Designing a nanobody against a Clostridium DUF4180 domain protein

The target, a DUF4180 domain-containing protein from Clostridium: MNFTYQIIPCNTGSYLDIIAAKNRIETEQHAIDLMCLCTENNTNNLCVHSQALSDQFFLLSSGSAGGILQKFVNYHIRTAIVLETGMELPVRFQEMMLEANKGNEFHFFFSKNEAEQWLMCVQGRLSHG

The starting nanobody, numbered sequentially along its chain: QVQLVESGGGSVQAGGSLRLSCAASGNTLSTYTVGWFRQAPGKEREGVAALRVAVLIKYYADSVKGRFTVSLDNAKNTVYLQMNSLKPEDTALYYCAARSSSDGGGSLNPGGYDYWGQGTQVTVSA

Backbone model:
């Protein structure tokens, strides 16, 4: 699985920022690949942009979102999902987002700044030449 | 592999409505994202609305949210843009475009779209 990603440093750690994927993220195996990438980069904090997610992720009946997010919960990966500006989600998905955002395991945002704050991360990049 | 023809443009007074059509031929739209874009003179082409056809997920620019609605008539292989409460700032040449739904990237970003219509003019007078 090829991800376009970066590691964003924070005051107390870092998070893995998934900007895009050649094959959009859909399956539990894709979640396993992301967990491995988190481990390789010494972080349990994950930010996934909605552009990297498959159509099936946004159809709750497909099971895609449930399988992926439960895998992250089981392995203690705090996951922020940043939704594309202007995106209108299906009503059932919106209801799931409201419930998820009451907990502490994964959250949905329309702002990367809010996602970074939820990941308890100071915004910014360290320069490494 | 897909050909797109826009229609429904015209002139209307501010506050009026128009419905644009994007009729597709050569392939069904079921595996595409269809976007509506507009370009005013001297400005860059900008995304207005988009529809991921297979799952009916819709996207709107902030400037049109609440006024414009994108929809699908699957039987006619046609995507519509209903434009209500039109303003002079909406005056532009409007294009529909299509891209594969499997491609990553922003749905309102014109750079990711492979197939384009010829455009239809919308003029809104004060």
């Amino acid at each position: 699985m090829n991800f376009t990603y970066q590691i964003i440093p924070c005051n107390t750690g870092s998070y893995l920022d998934i900007i895009a994927a050649k094959n959009r993220i859909e399956t539990e195996q894709h979640a396993i690949d992301l967990m491995c990438l988190c481990t390789e980069n010494n972080t349990n904090n994950l930010c996934v942009h909605s552009q990297a997610l498959s159509d099936q992720f946004f159809l709750l009946s497909s099971g895609s979102a449930g399988g992926i997010l439960q895998k992250f919960v089981n392995y203690h990966i705090r996951t922020a999902i940043v939704l594309e500006t202007g995106m209108e989600l299906p009503v059932r998905f919106q209801e799931m987002m409201l419930e998820a955002n009451k907990g502490n395991e994964f959250h949905f945002f329309f702002s990367k700044n809010e996602a970074e704050q939820w990941l308890m991360c100071v915004q910014g990049r360290l320069s490494h030449g | 592999q897909v050909q797109l023809v826009e229609s429904g443009g015209g002139s209307v007074q501010a506050g009026g409505s128009l419905r644009l059509s994007c009729a597709a031929s050569g392939n069904t739209l079921s595996t595409y994202t269809v976007g509506w874009f507009r370009q005013a003179p001297g400005k860059e082409r900008e995304g207005v609305a988009a529809l991921r056809v297979a799952v009916l997920i819709k996207y709107y620019a902030d400037s049109v949210k609440g006024r414009f609605t994108v929809s699908l008539d699957n039987a006619k292989n046609t995507v519509y843009l209903q434009m209500n409460s039109l303003k002079p700032e909406d005056t532009a040449l409007y294009y529909c475009a299509a891209r594969s739904s499997s491609d990553g990237g922003g749905s309102l970003n014109p750079g990711g779209y492979d197939y384009w219509g010829q455009g239809t003019q919308v003029t809104v007078s004060a």

All structures here are computer models, and the binding outcomes are predicted from them rather than measured.

The first candidate has serine in place of Arg52 and tryptophan in place of Tyr59, both in CDR2, and leucine in place of CDR3's Ser107. Arg52 salt-bridges target Asp55, Tyr59 rests against target Glu84, Gly86 and Met87, and Ser107 makes a backbone hydrogen bond with target Glu84. Is binding stronger or weaker?

Prediction: Weaker, with no reliable pose. Losing the salt bridge may contribute, but the changes cannot be separated. The starting nanobody remains the working design.

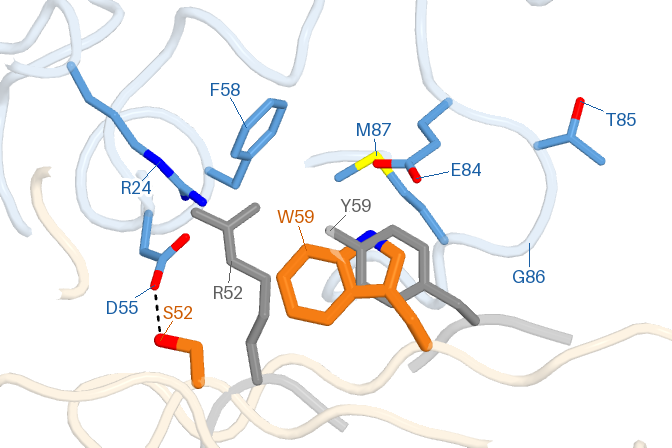
Tryptophan at 59 and serine at 52 near target Asp55, Glu84 and Met87, with old side chains gray, new ones orange and target residues blue. Each close-up shows one of several predicted models, with close polar atoms joined by dashes; the text counts only contacts that most of the models share.

Next comes tyrosine in place of Val55, which contacts target Asp55 and Leu59, and histidine in place of Gly106, which grazes target Gln51 and Glu84. How does this alter the interaction?

Prediction: It is diminished, and the candidate is dropped. Its placement is too uncertain to implicate either change.

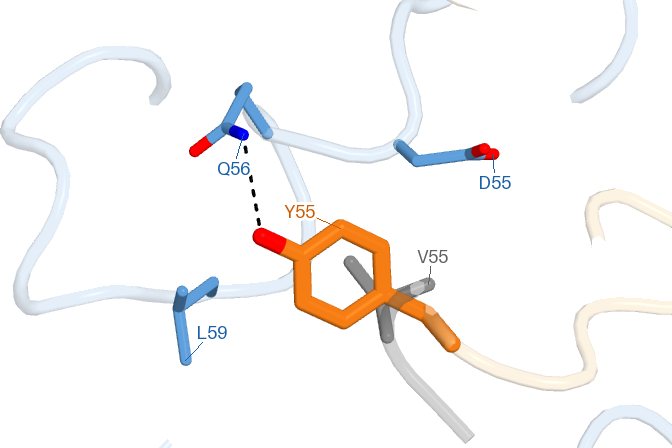
Tyrosine at 55 beside target Asp55, Gln56 and Leu59.

Take arginine in place of Val55, and tryptophan in place of Asp103, which has a backbone hydrogen bond with target Arg24. Does this make a weaker binder?

Prediction: Yes, weaker, with no dependable pose, so neither change stays. Removing a negative charge near target Arg24 is one possible cost.

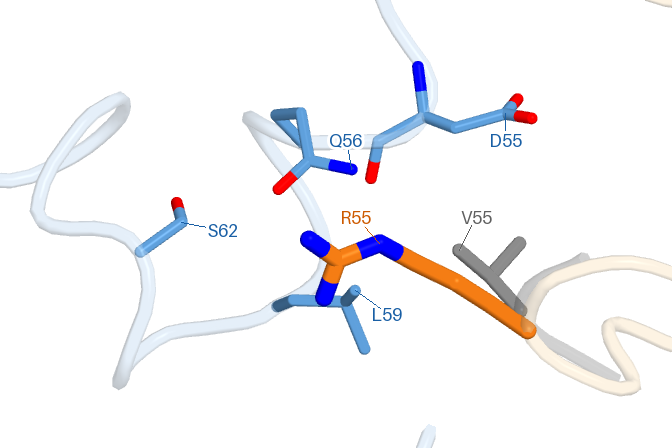
Arginine at 55, overlaid on the earlier pose, near target Asp55, Gln56 and Leu59.

Consider tyrosine in place of Gly106, on the fringe of target Gln51 and Glu84, and alanine in place of Asp114, which makes no lasting contact. Does affinity go up or down?

Prediction: Up, and this becomes the working design. Tyr106 lies against both target residues and hydrogen-bonds to Gln51, while binder Leu108 gains a backbone hydrogen bond with target Glu84. The ring plausibly fills space that glycine leaves empty, though Ala114 may help indirectly.

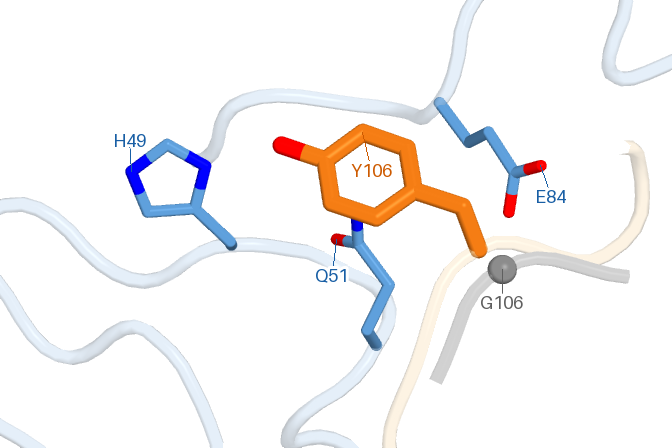
Tyrosine at 106 with target His49, Gln51 and Glu84.

This candidate has asparagine in place of salt-bridging Arg52, arginine in place of Gly105, which skims target Gln51 and Glu84, and tyrosine in place of Leu108, whose backbone bonds to target Glu84. Stronger or weaker?

Prediction: Neither; about equal, so the working design stands. Asn52 hydrogen-bonds to target Asp55, while Arg105 takes over the salt bridge and meets target Phe58. Tyr108 makes little contact, and Tyr106 loses its hydrogen bond. Gains and losses seem to cancel.

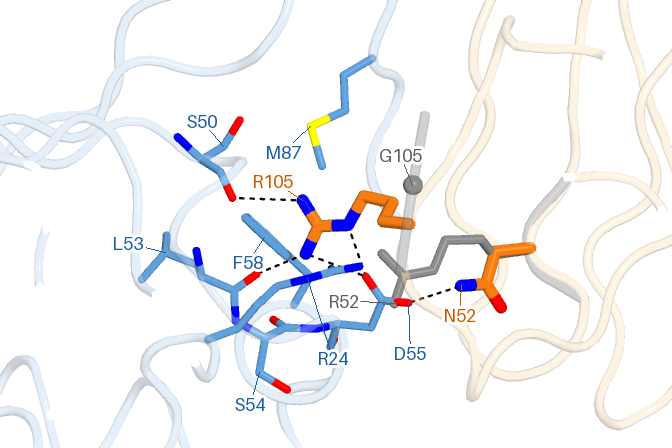
Arginine at 105 and asparagine at 52 near target Asp55 and Phe58, with the old binder overlaid on the new pose.

Try glutamine in place of Arg52, the partner of target Asp55, and lysine in place of Tyr59, which covers target Glu84, Gly86 and Met87. What happens to the interaction?

Prediction: It is greatly diminished, with no trustworthy pose, and both changes are discarded. Probably nothing replaces the salt bridge, and lysine is a poor substitute for a flat ring.

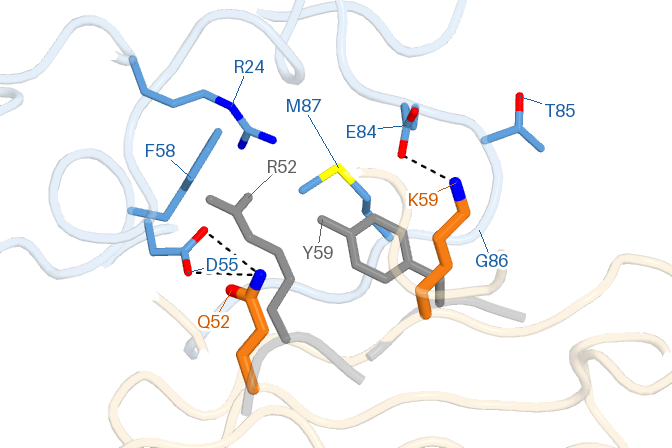
Glutamine at 52 and lysine at 59 near target Asp55, Glu84 and Met87.

Now take tryptophan in place of Ser101, which has a backbone hydrogen bond with target Arg24, and serine in place of Tyr106, which leans on target Gln51 and Glu84. Is this a weaker binder?

Prediction: Yes, far weaker, and it is set aside. The model settles on no clear pose, but lost ring packing or crowding by tryptophan could be responsible.

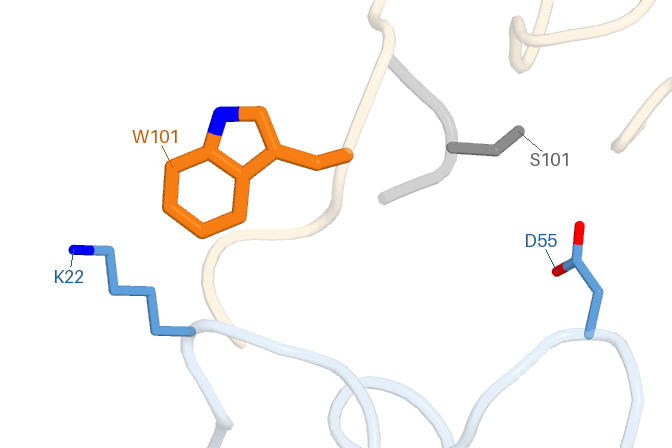
Tryptophan at 101, overlaid on the earlier pose, near target Lys22 and Asp55.

Suppose there is lysine in place of Arg52, aspartate in place of Tyr59, and alanine in place of Gly104. The old residues respectively pair with target Asp55, cover target Glu84, Gly86 and Met87, and brush target Arg24 and Gln51. Which way does affinity move?

Prediction: Sharply down, with an uncertain pose, so nothing is kept. Lysine preserves the charge, but Asp59 removes the ring and may repel target Glu84.

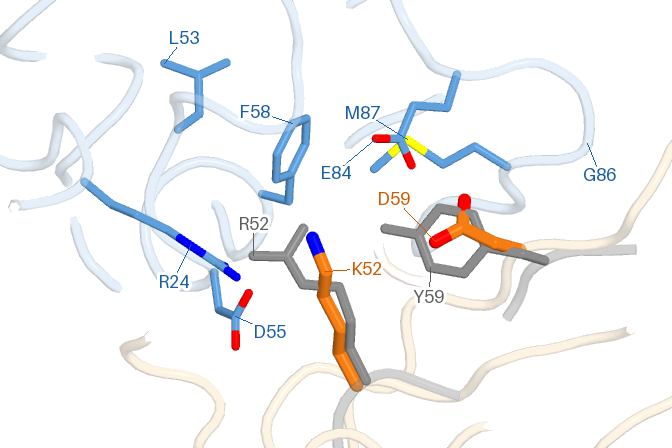
Lysine at 52 and aspartate at 59 near target Asp55, Glu84 and Met87.

Another candidate has alanine in place of Ser101, serine in place of Gly105, and glutamate in place of Tyr106. Ser101 bonds to target Arg24; the others meet target Gln51 and Glu84, glycine only faintly. Is binding stronger or weaker?

Prediction: Weaker, and the working design is unchanged. Ala101 and Ser105 keep the old contacts, but Glu106 loses target Gln51 and sits against the like-charged target Glu84, making it the likeliest cause. Leu108's backbone bond also disappears.

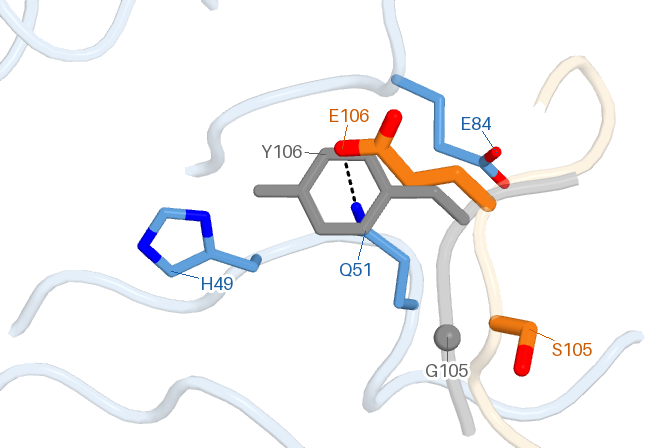
Glutamate at 106 and serine at 105 near target Gln51 and Glu84.

Consider phenylalanine in place of Tyr59, which lies along target Glu84, Gly86 and Met87, and arginine in place of Ser101, beside target Arg24. How is the interaction affected?

Prediction: It is enhanced, and both changes join the working design. Phe59 keeps the same packing, suggesting the hydroxyl is dispensable. Arg101 salt-bridges target Asp55, and Arg52 gains a bridge to target Glu84. Better charge pairing probably outweighs the loss of Leu108's backbone bond.

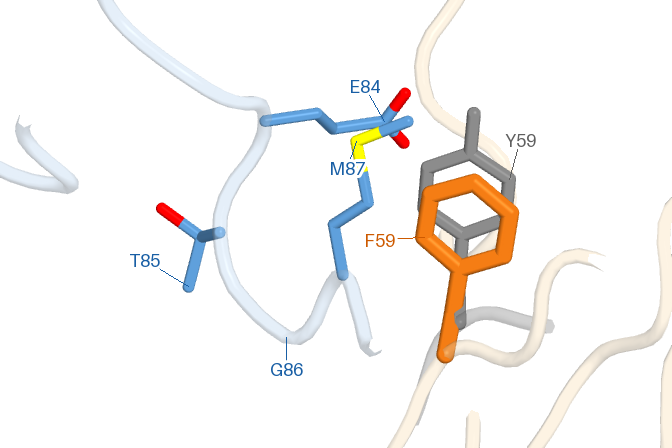
Phenylalanine at 59 against target Glu84, Gly86 and Met87.

Take tyrosine in place of Val55, which touches target Asp55 and Leu59, with serine in place of Gly104, at the edge of target Arg24 and Gln51. Does this weaken the binder?

Prediction: No, it strengthens it, and both changes carry forward. Tyr55 keeps valine's contacts and reaches target Gln56 with packing and a hydrogen bond, a plausible gain; Ser104 stays peripheral. Tyr55's earlier poor showing may therefore reflect the accompanying His106 or the different background.

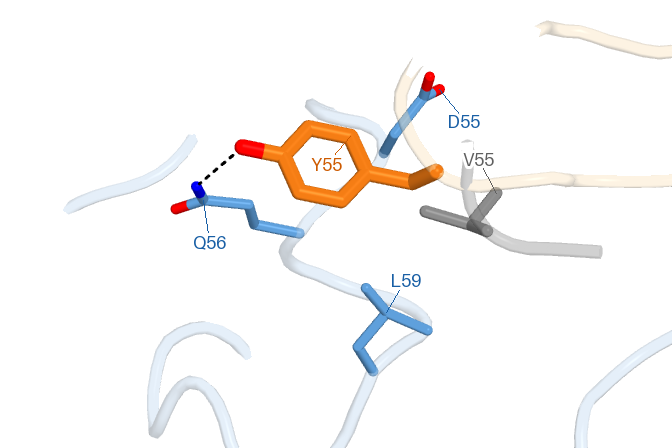
Tyrosine at 55 among target Asp55, Gln56 and Leu59.

Next is threonine in place of Tyr106, which meets target Gln51 and Glu84, and glycine in place of Ser107, which hydrogen-bonds to target Glu84. Does affinity rise or fall?

Prediction: It falls steeply, and the candidate is dropped. Thr106 still touches target Glu84 but loses target Gln51, and Gly107 gives up serine's hydrogen bonds. Together they appear to loosen CDR3's hold.

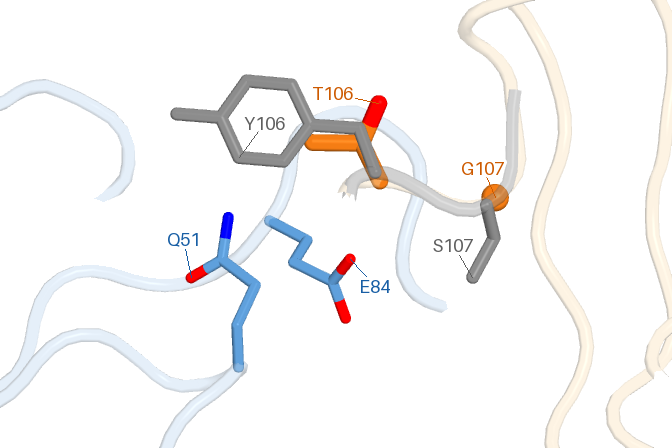
Threonine at 106 and glycine at 107 near target Gln51 and Glu84.

This candidate has valine in place of CDR1's Thr33, glycine in place of Leu56, and aspartate in place of Ser107. Of the old residues, only Ser107 steadily touches the target, at Glu84. Stronger or weaker?

Prediction: Stronger, giving a new working design. Asp107 keeps the backbone bond but puts like charge near target Glu84, and Val33 and Gly56 stay out of contact. The local chemistry hardly explains the gain, though new backbone bonds from Gly105 to target Gln51 and Leu108 to target Glu84 suggest a better-seated loop.

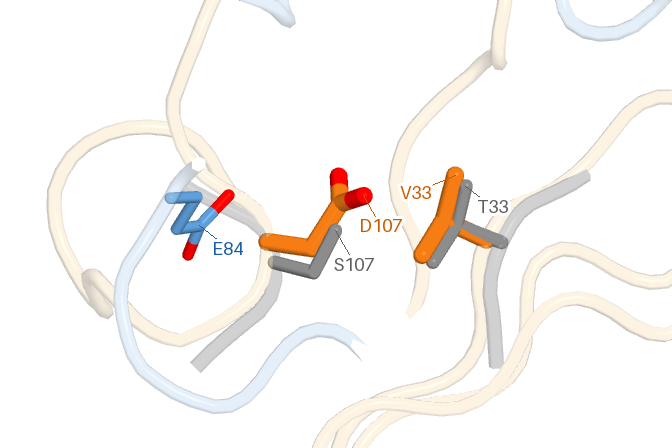
Aspartate at 107 and valine at 33, shown with target Glu84.

Try valine in place of Arg99, serine in place of Asp103, and alanine in place of Gly112. Arg99 sits near the like-charged target Arg24, Asp103 has a backbone bond with that residue, and Gly112 has no regular partner. How does the interaction change?

Prediction: It is diminished, so none is adopted. The new residues make no steady contact. Tyr55 loses its bond to target Gln56, Phe59 its packing on target Gly86, and Arg101 a backbone bond to target Arg24, suggesting a disturbed fit.

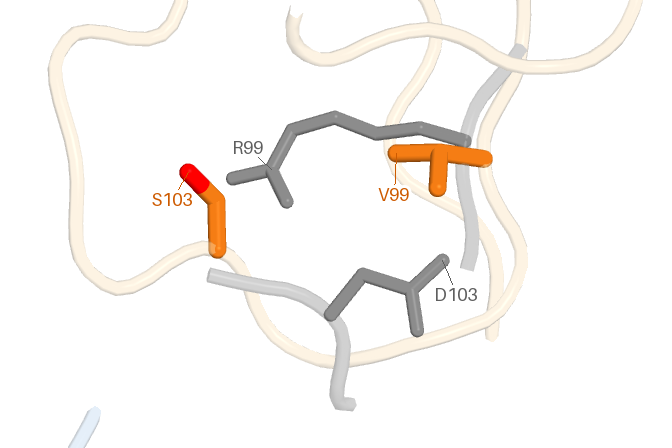
Serine at 103 and valine at 99, with the old binder overlaid on the new pose and no target residue nearby.

Now take just valine in place of Arg99, near target Arg24, and alanine in place of the noncontacting Gly112. Is this a weaker binder than the working design?

Prediction: Yes, weaker, and it too is dropped. The pose shifts, and Tyr55, Phe59 and Arg101 lose the same contacts, so the setback does not require Ser103. Alanine may restrict a loop shape that glycine allows.

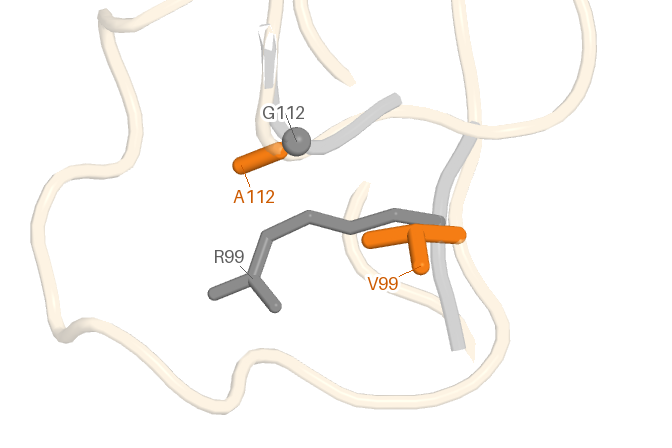
Valine at 99 and alanine at 112, with the old binder overlaid on the new pose and no target residue nearby.

Consider valine in place of Arg99, again near target Arg24, with aspartate in place of both Ser100 and Asn109, neither in steady contact. Does affinity go up or down?

Prediction: Up, and the changes are kept. None of the new residues contacts the target steadily. Ser104 replaces Asp103 in backbone bonding to target Arg24, Arg52 bridges to target Glu84, and Asp107 packs there as Leu108's bond disappears. Reduced repulsion from target Arg24 may help, but Val99 also appears in weaker candidates, so either Ala112 costs those their binding or the aspartates supply this gain.

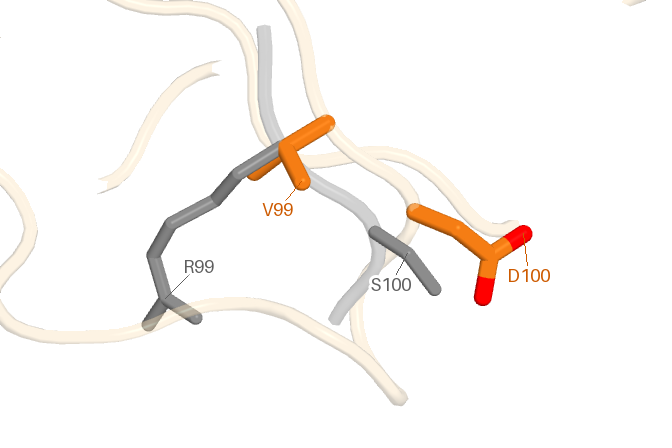
Valine at 99 and aspartate at 100, with no target residue close enough to draw.

That candidate is the best overall, with a confidently modeled interface and far stronger predicted binding than the start: QVQLVESGGGSVQAGGSLRLSCAASGNTLSTYVVGWFRQAPGKEREGVAALRVAYGIKFYADSVKGRFTVSLDNAKNTVYLQMNSLKPEDTALYYCAAVDRSDSGYDLDPGGYAYWGQGTQVTVSA

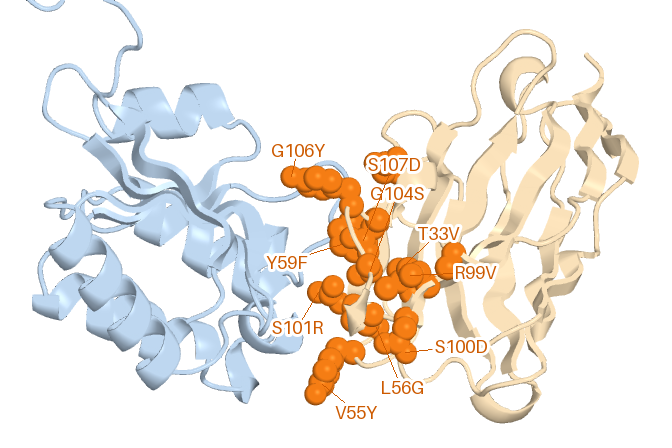
The final complex, with the target pale blue, the binder pale orange and side chains that differ from the start as orange spheres.

The predictions favor positive charge facing target Asp55 and Glu84, supplied by binder Arg52 and Arg101. They also favor aromatic rings: tyrosine at 55 against target Asp55, Gln56 and Leu59, phenylalanine at 59 along target Glu84, Gly86 and Met87, and tyrosine at 106 against target Gln51 and Glu84. Backbone hydrogen bonds complete the interface, linking binder Lys58 and Tyr60 to target Glu88 and Gly86, and CDR3 to target Arg24, Gln51 and Glu84.

They disfavor removing Arg52 without another arginine to serve target Asp55, charged or oversized residues at 59, small or acidic residues at 106, and possibly alanine at 112. Because every candidate combines changes, these preferences remain inferences.